The starting design is an 82-residue minibinder that lays its second and third helices against a YdaS/YdaT antitoxin, part of a toxin-antitoxin system from Pseudomonadota.

Target sequence: MNLNQYLNEIENSNRFAKRIGVPLPSVSHWRHNKRQVPLAKALLIESATNGLVTRKELRPDDWQTWWPELAKKEQTDSEKAA

Starting binder sequence: SMMKRKLRKILKKVIKIALKNLSKEELGPFKKVKKRVKAGKFNKKRAINIVKAAIDEVKMEKNPNKKAIKELKRLLKEVKAL

Structure prediction before any mutation:
Amino acid sequence: MNLNQYLNEIENSNRFAKRIGVPLPSVSHWRHNKRQVPLAKALLIESATNGLVTRKELRPDDWQTWWPELAKKEQTDSEKAA
Amino acid sequence: SMMKRKLRKILKKVIKIALKNLSKEELGPFKKVKKRVKAGKFNKKRAINIVKAAIDEVKMEKNPNKKAIKELKRLLKEVKAL
Repeated sequence: MNLNQYLNEIENSNRFAKRIGVPLPSVSHWRHNKRQVPLAKALLIESATNGLVTRKELRPDDWQTWWPELAKKEQTDSEKAA
Repeated sequence: SMMKRKLRKILKKVIKIALKNLSKEELGPFKKVKKRVKAGKFNKKRAINIVKAAIDEVKMEKNPNKKAIKELKRLLKEVKAL
């Protein structure tokens, strides 16, 4: 799920911002795609949401640059199954 | 190969600047990418993503080093020109 869905359906943005230790305006900018989620924050958010909001979802344009192991596992599983 | 050598040289500078100018909790992704750059595991698109992220993340520090940001922006122009 994306961050906006998570904050609408599971945990409101005020509670989420306090829980992960970030300013509420940062959460607002991230959920509305006004700013890219920082690399370490993408890891933090994925962990804090128990994987519901993933690093790939938070950084769709460059996650392979930072976490290529995620692509390797997915590609390898796909290629082996075929 | 000449392009790859130039890219590696620029990326070493970018990573050094990022490691000097980010708080401790933000360093992990750049330390990991440093290893890939040493191993030659990068291309122009990945280099651009690394420099852009370094700029964005240094800007988000409480006391951003403006000289560092200016140098990173200069290096981004260099990478894009290759």

Every structure here is computed, and each verdict on binding comes from a prediction, with no affinity measured.

The interface centres on the target's W66, which is surrounded by the binder's P29, F30 and V33 from helix 2 and I50 and A53 from helix 3. Binder P29 and F30 also cover target L39, while binder R46, N49 and I50 lie against target T65. Two long binder side chains hydrogen-bond to the target's backbone, R36 at target W66 and E57 at target L39. Binder M60 rests on target P38, and binder E26 and K32 form salt bridges with target K41 and E69, respectively. Each mutant is made from the running best and compared with it, beginning with this design.

The first mutant carries V33Q, in helix 2, where the valine sits against target W66. Predicted binding is much stronger, and the mutant becomes the running best. The glutamine still touches target W66 and adds a hydrogen bond to the backbone of target T65, as does binder R46. Glutamine probably suits this spot because its methylene groups can lie on the tryptophan ring while its amide reaches a backbone group that valine cannot bond to.

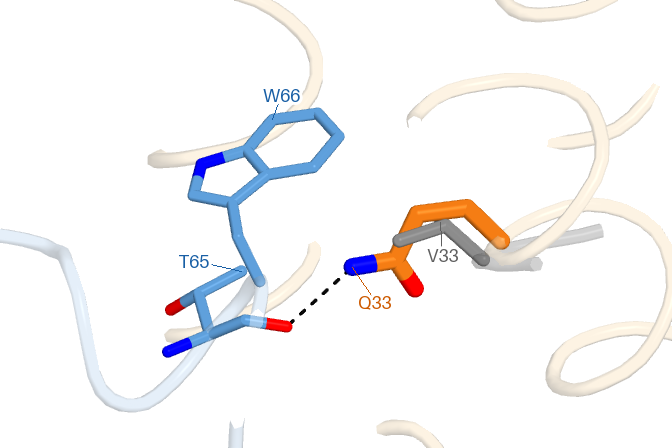
V33Q beside target T65 and W66, with the old side chain in gray, the new one in orange and the target's residues in blue. Throughout, dashed lines are the polar contacts of just the one model drawn; some don't hold up in repeat predictions, and the text doesn't count them.

Next come I50K and E57P, both in helix 3. The isoleucine touches target T65 and W66, and the glutamate lies along target P38 and L39, bonding to the latter's backbone. The pair makes predicted binding much weaker, and the binder can no longer be placed reliably. Lysine may bring a charge into a nonpolar patch, while proline cannot make the glutamate's bond and tends to break helices. Either could be responsible.

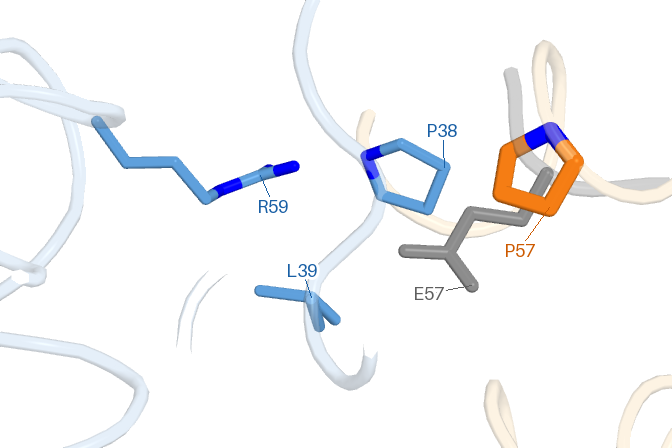
E57P near target P38, L39 and R59, with the mutant laid onto the earlier design's pose.

R36G and D56Y alter one position in each helix. The arginine bonds to the backbone of target W66 and leans on target P68, whereas the aspartate only grazes target Q36. Predicted binding is far weaker. No trustworthy arrangement of the complex emerges. Glycine removes the arginine's reach and may loosen helix 2, though this mutant cannot separate that from the tyrosine's effect.

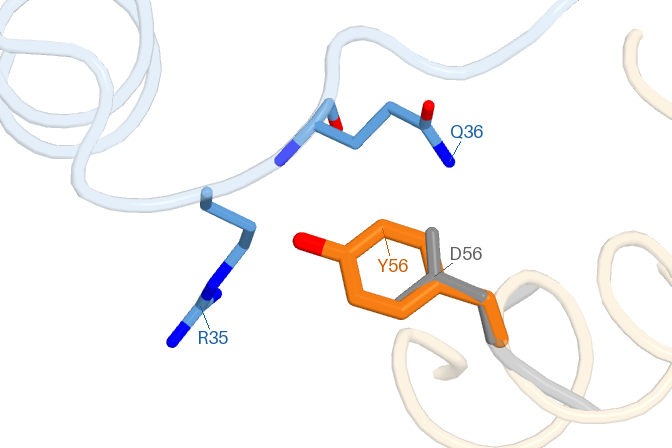
D56Y near target R35 and Q36, with the mutant superimposed on the earlier design's pose.

E57D shortens by one methylene the side chain that meets target P38 and L39 and bonds to the backbone there. The result is much weaker predicted binding, with no dependable placement of the binder. Since the charge is unchanged, reach is the likely issue: a hydrogen bond needs a particular distance and angle. Aspartate is also less at home in a helix.

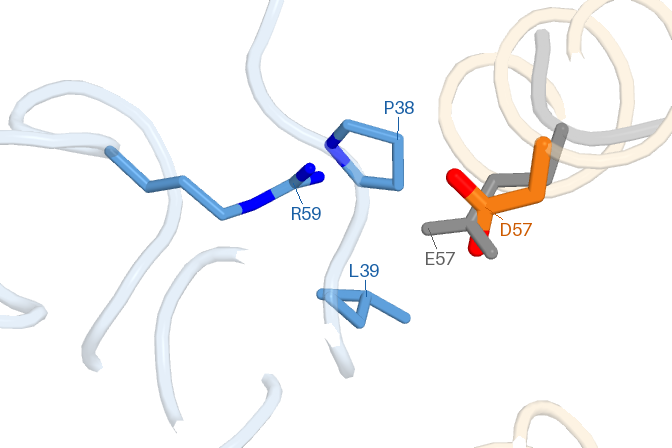
E57D with target P38, L39 and R59.

I50M exchanges one hydrophobic residue for another where the binder touches target T65 and W66. Predicted binding comes out far weaker. The methionine keeps contact with target W66 but loses target T65. Isoleucine's compact, branched shape may fill this space better than a flexible, unbranched chain does.

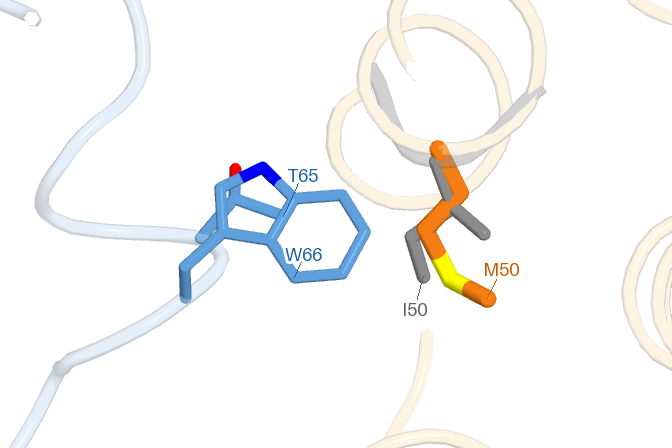
I50M next to target T65 and W66.

In the running best, binder R46 rests on target T65 and bonds to the backbone of target Q64 and T65. With R46Y, predicted binding is much weaker. The tyrosine still touches target T65 but makes neither bond. Binder Q33 also loses its backbone bond, and binder R36 lets go of target W66 and P68, bonding to the backbone of target T65 instead. The rigid ring seems to upset the whole neighbouring polar network.

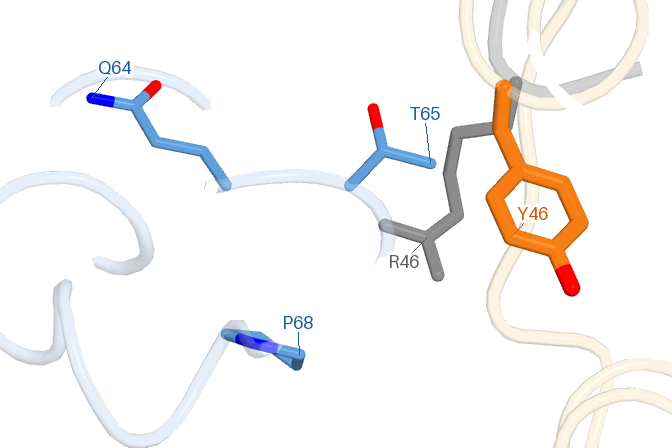
R46Y among target Q64, T65 and P68.

The next mutant combines P29L, at a proline touching target L39 and W66, with E57I, at the glutamate bonded to the backbone of target L39. Its predicted binding is weaker. The binder shifts, and although the leucine extends the proline's contacts to target W67, the isoleucine finds no lasting partner. Binder E26 trades its salt bridge for contact with target A40, binder F30 leaves target L39, and binder R36 loses its backbone bond. The added nonpolar contact apparently cannot repay these losses.

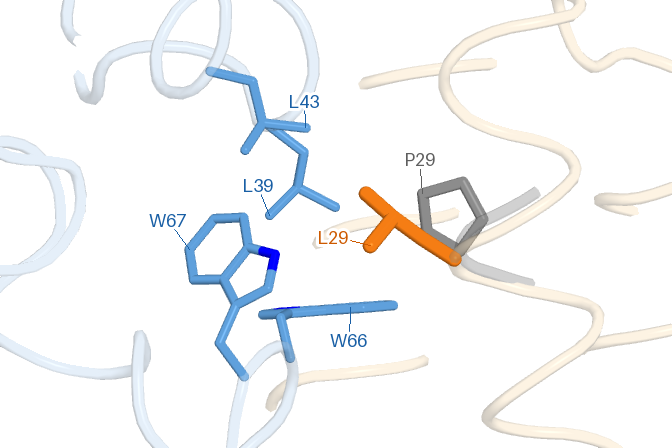
P29L with target L39, L43, W66 and W67, the old binder laid onto the new pose.

F30M and M60Y remove a ring from helix 2 and add one to helix 3. The phenylalanine covers target L39 and W66, and the methionine at 60 touches target R35 and P38 in the running best. Together the mutations leave predicted binding far weaker. The modelled complex is too uncertain to read contacts from. Losing an aromatic ring at the centre is a plausible cause, but the tyrosine may contribute.

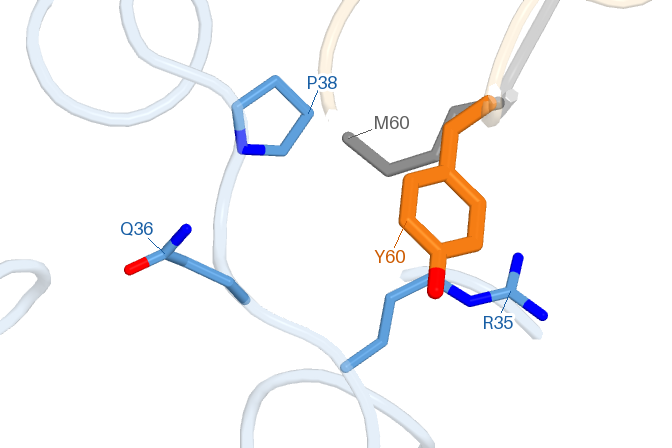
M60Y near target R35, Q36 and P38, with the mutant placed on the earlier design's pose.

D56Y now appears alone, replacing the aspartate that brushes target Q36. Predicted binding is weaker. The tyrosine lies against target Q36 and bonds to its backbone, but binder M60 loses its hold on target P38. A bulky residue can gain contacts of its own at a neighbour's expense, which may be what happens here.

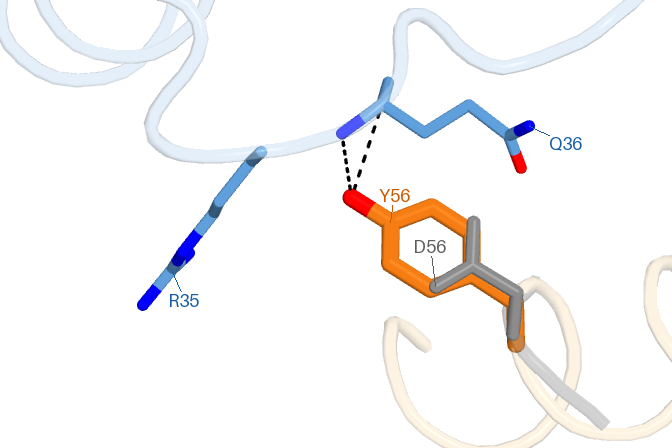
D56Y alongside target R35 and Q36.

R36Y puts an aromatic ring in place of the arginine that touches target P68 and bonds to the backbone of target W66. This gives much weaker predicted binding. The tyrosine keeps the contact with target P68 but not the bond, which binder K32 takes over. The lysine appears to be a poor substitute, suggesting that it matters which side chain makes the bond and from where.

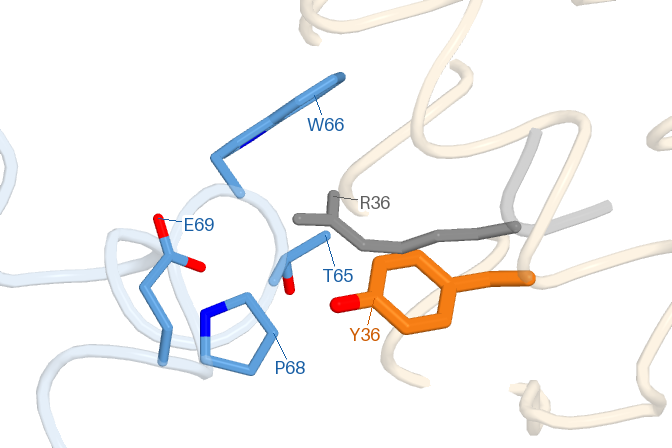
R36Y with target T65, W66, P68 and E69.

Q33E and R36H change the helix 2 residues that bond to the backbone of target T65 and W66, respectively. Predicted binding is far weaker, and the binder's position becomes uncertain. Backbone carbonyls need hydrogen-bond donors, and a charged glutamate has none on its side chain, while histidine is much shorter than arginine. Both bonds may therefore suffer.

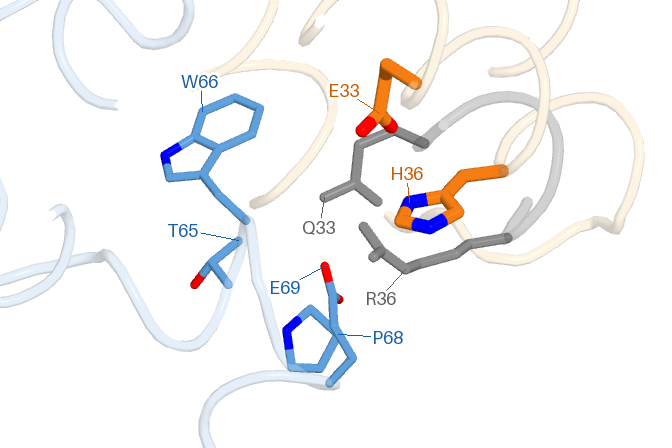
R36H and Q33E facing target T65, W66, P68 and E69.

F30M is next paired with A53Q. The phenylalanine and the alanine both touch target W66, and the phenylalanine also meets target L39. For this mutant, predicted binding is much weaker. The binder adopts a different pose in which neither new residue stays in touch with the target. A lost ring, crowding where the alanine sat, or both may spoil the fit around the tryptophan.

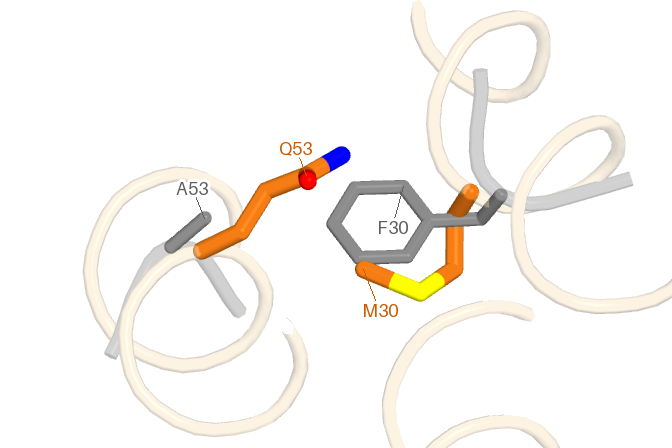
A53Q and F30M, with the old binder laid onto the new pose and no target residue close enough to draw.

R46K and D56N are conservative mutations in helix 3. The arginine touches target T65 and bonds to the backbone of target Q64 and T65, and the aspartate hardly reaches target Q36. Predicted binding is stronger, so both mutations join V33Q in the running best. The lysine stays against target T65 without the backbone bonds, and the asparagine hydrogen-bonds to target Q36. That new bond may explain the gain, though neither mutation is tested alone. The arginine's bonds evidently can be spared, so the trouble with R46Y more likely lies in its disturbance of the neighbours.

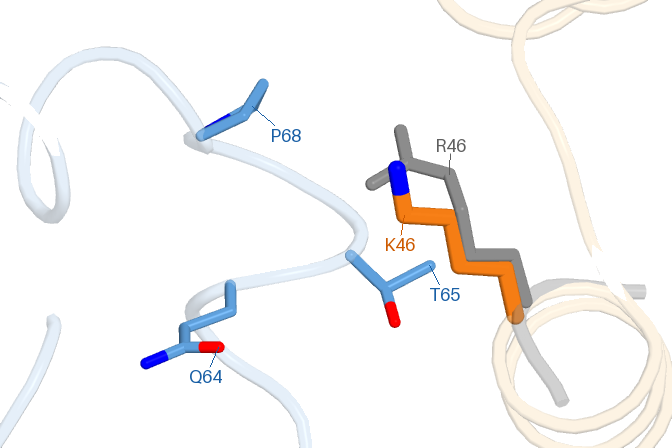
R46K beside target Q64, T65 and P68.

E57L places a nonpolar side chain where the glutamate touches target P38 and L39 and bonds to the backbone. Against the new running best, predicted binding is far weaker. The leucine touches both target residues but cannot make the bond. Contacts around target A40 also rearrange, and binder E26 loses its salt bridge to target K41. Taken with E57D, this suggests that the position needs both glutamate's length and its polar tip.

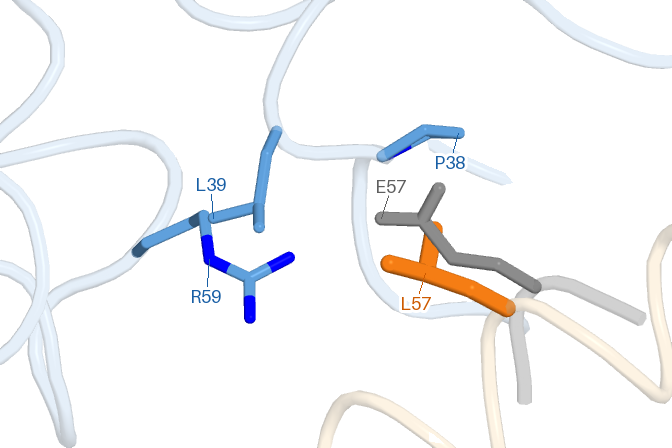
E57L near target P38, L39 and R59.

F30W enlarges the ring over target L39 and W66, and its companion M60F replaces the methionine resting on target P38. The pair yields stronger predicted binding and is carried into the running best. The tryptophan keeps both of the old ring's partners, the new phenylalanine lies against target R35, and binder P29 no longer touches target W66. A broader ring may cover the central patch more fully, and aromatic faces often pair well with arginine, but the credit cannot be divided.

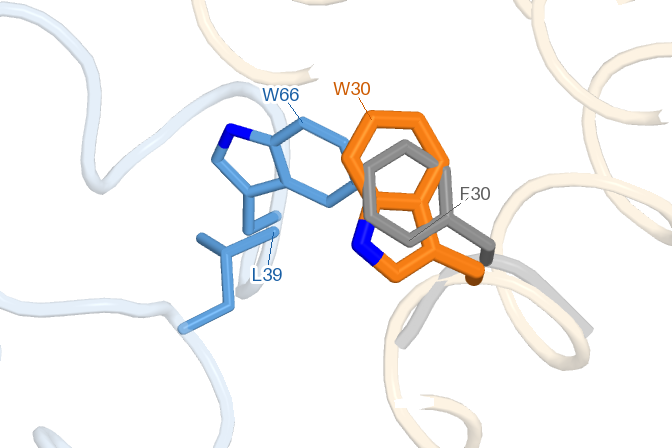
F30W with target L39 and W66.

A53R swaps the small alanine against target W66 for a long, charged side chain. Predicted binding becomes much weaker, and no reliable docking remains. As A53Q also hints, there is probably little room here for more than a methyl group.

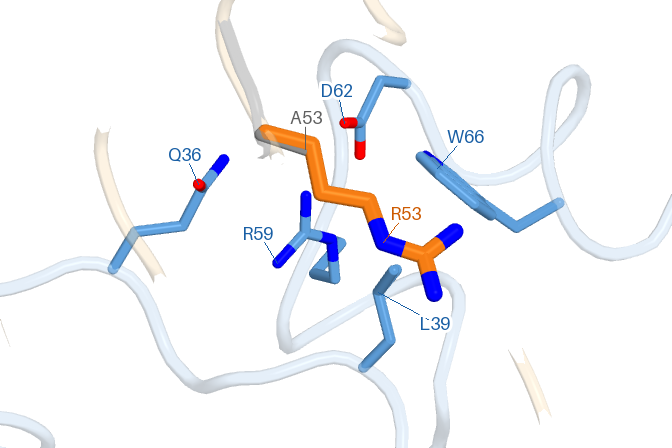
A53R among target Q36, L39, R59, D62 and W66, with the mutant laid onto the earlier design's pose.

Q33L comes with F60N. The glutamine touches target W66 and bonds to the backbone of target T65, and the phenylalanine lies on target R35. Here predicted binding is weaker. The leucine still meets target W66 and the asparagine still meets target R35, but the glutamine's bond is gone, although binder R36 gains one to the same residue's backbone. The missing amide at 33, the missing ring at 60, or both could account for the decline.

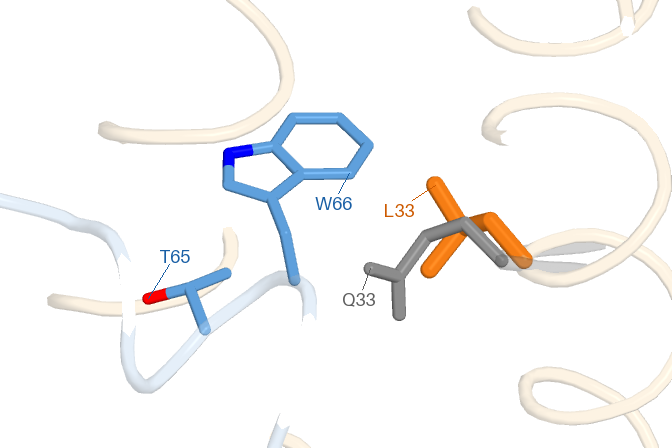
Q33L next to target T65 and W66.

Q33V and K46R restore two starting residues, replacing the glutamate-sized amide that spans target T65 and W66 and the lysine that touches target T65. Predicted binding turns out far weaker. The valine touches target W66 and the arginine target T65, but neither bonds to the backbone. Binder I50 also loses target T65, and binder E57 no longer rests against target L39. The result fits the importance of glutamine at 33, though the arginine may share the blame.

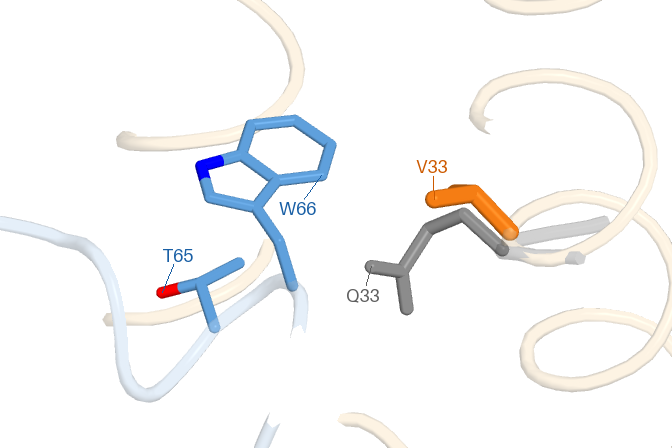
Q33V beside target T65 and W66.

Q33V is also combined with I50M, changing a glutamine and an isoleucine that each engage target T65 and W66. Predicted binding is weaker. The valine keeps target W66 without the backbone bond, the methionine touches both target residues, and binder E57 loses its packing against target L39. The lost bond is again a likely cost. The contacts do not clearly explain why the drop is milder than for I50M alone in an earlier design.

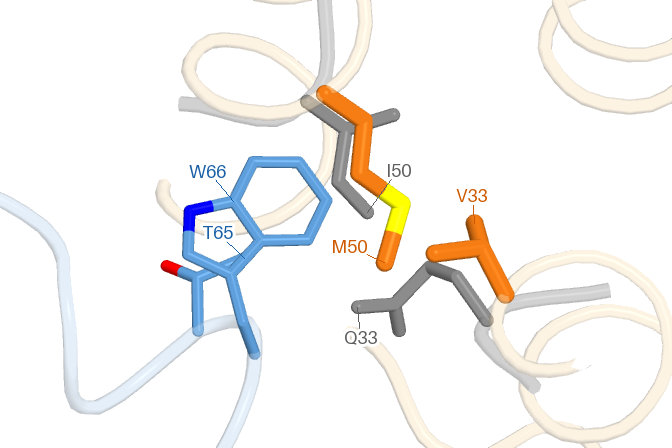
I50M and Q33V with target T65 and W66.

The best design overall carries F30W, V33Q, R46K, D56N and M60F. Its predicted binding is much stronger than that of the starting design, and its interface is modelled with confidence.

Final binder sequence: SMMKRKLRKILKKVIKIALKNLSKEELGPWKKQKKRVKAGKFNKKKAINIVKAAINEVKFEKNPNKKAIKELKRLLKEVKAL

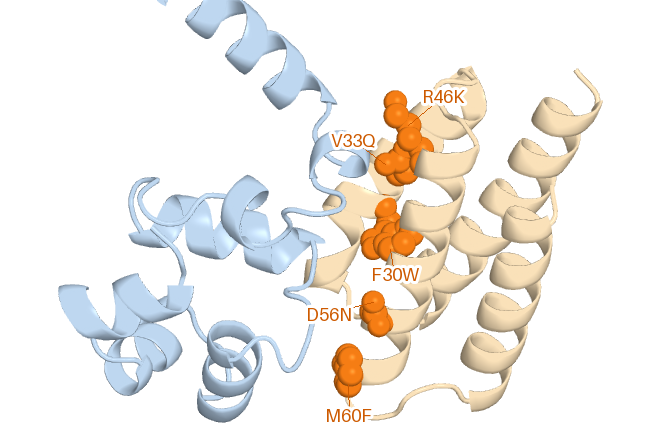
The whole final complex, with the target in pale blue, the binder in pale orange and the side chains that differ from the start as orange spheres.

The predictions favor a binder that fits closely around the target's L39 and W66. On the binder, that means an aromatic ring at 30, a branched isoleucine at 50 and a small alanine at 53. Around this nonpolar centre, they favor side chains with the length and chemistry to bond to the target's backbone: glutamine at 33 for target T65, arginine at 36 for target W66 and glutamate at 57 for target L39. Of the mutations kept, only V33Q is shown to help on its own. Lysine at 46 with asparagine at 56, facing target T65 and Q36, is supported as a pair, as is tryptophan at 30 with a phenylalanine at 60 against target R35.

The predictions disfavor shortening the backbone-bonding side chains or replacing them with nonpolar or aromatic ones, even when the replacement still touches the target. They also disfavor long residues at binder position 53, methionine at 50 and tyrosine at 46 or 56, and both mutants with methionine at 30 fare poorly. Against this target, an added contact seems most useful when it leaves the central fit and the backbone bonds from binder positions 33, 36 and 57 in place.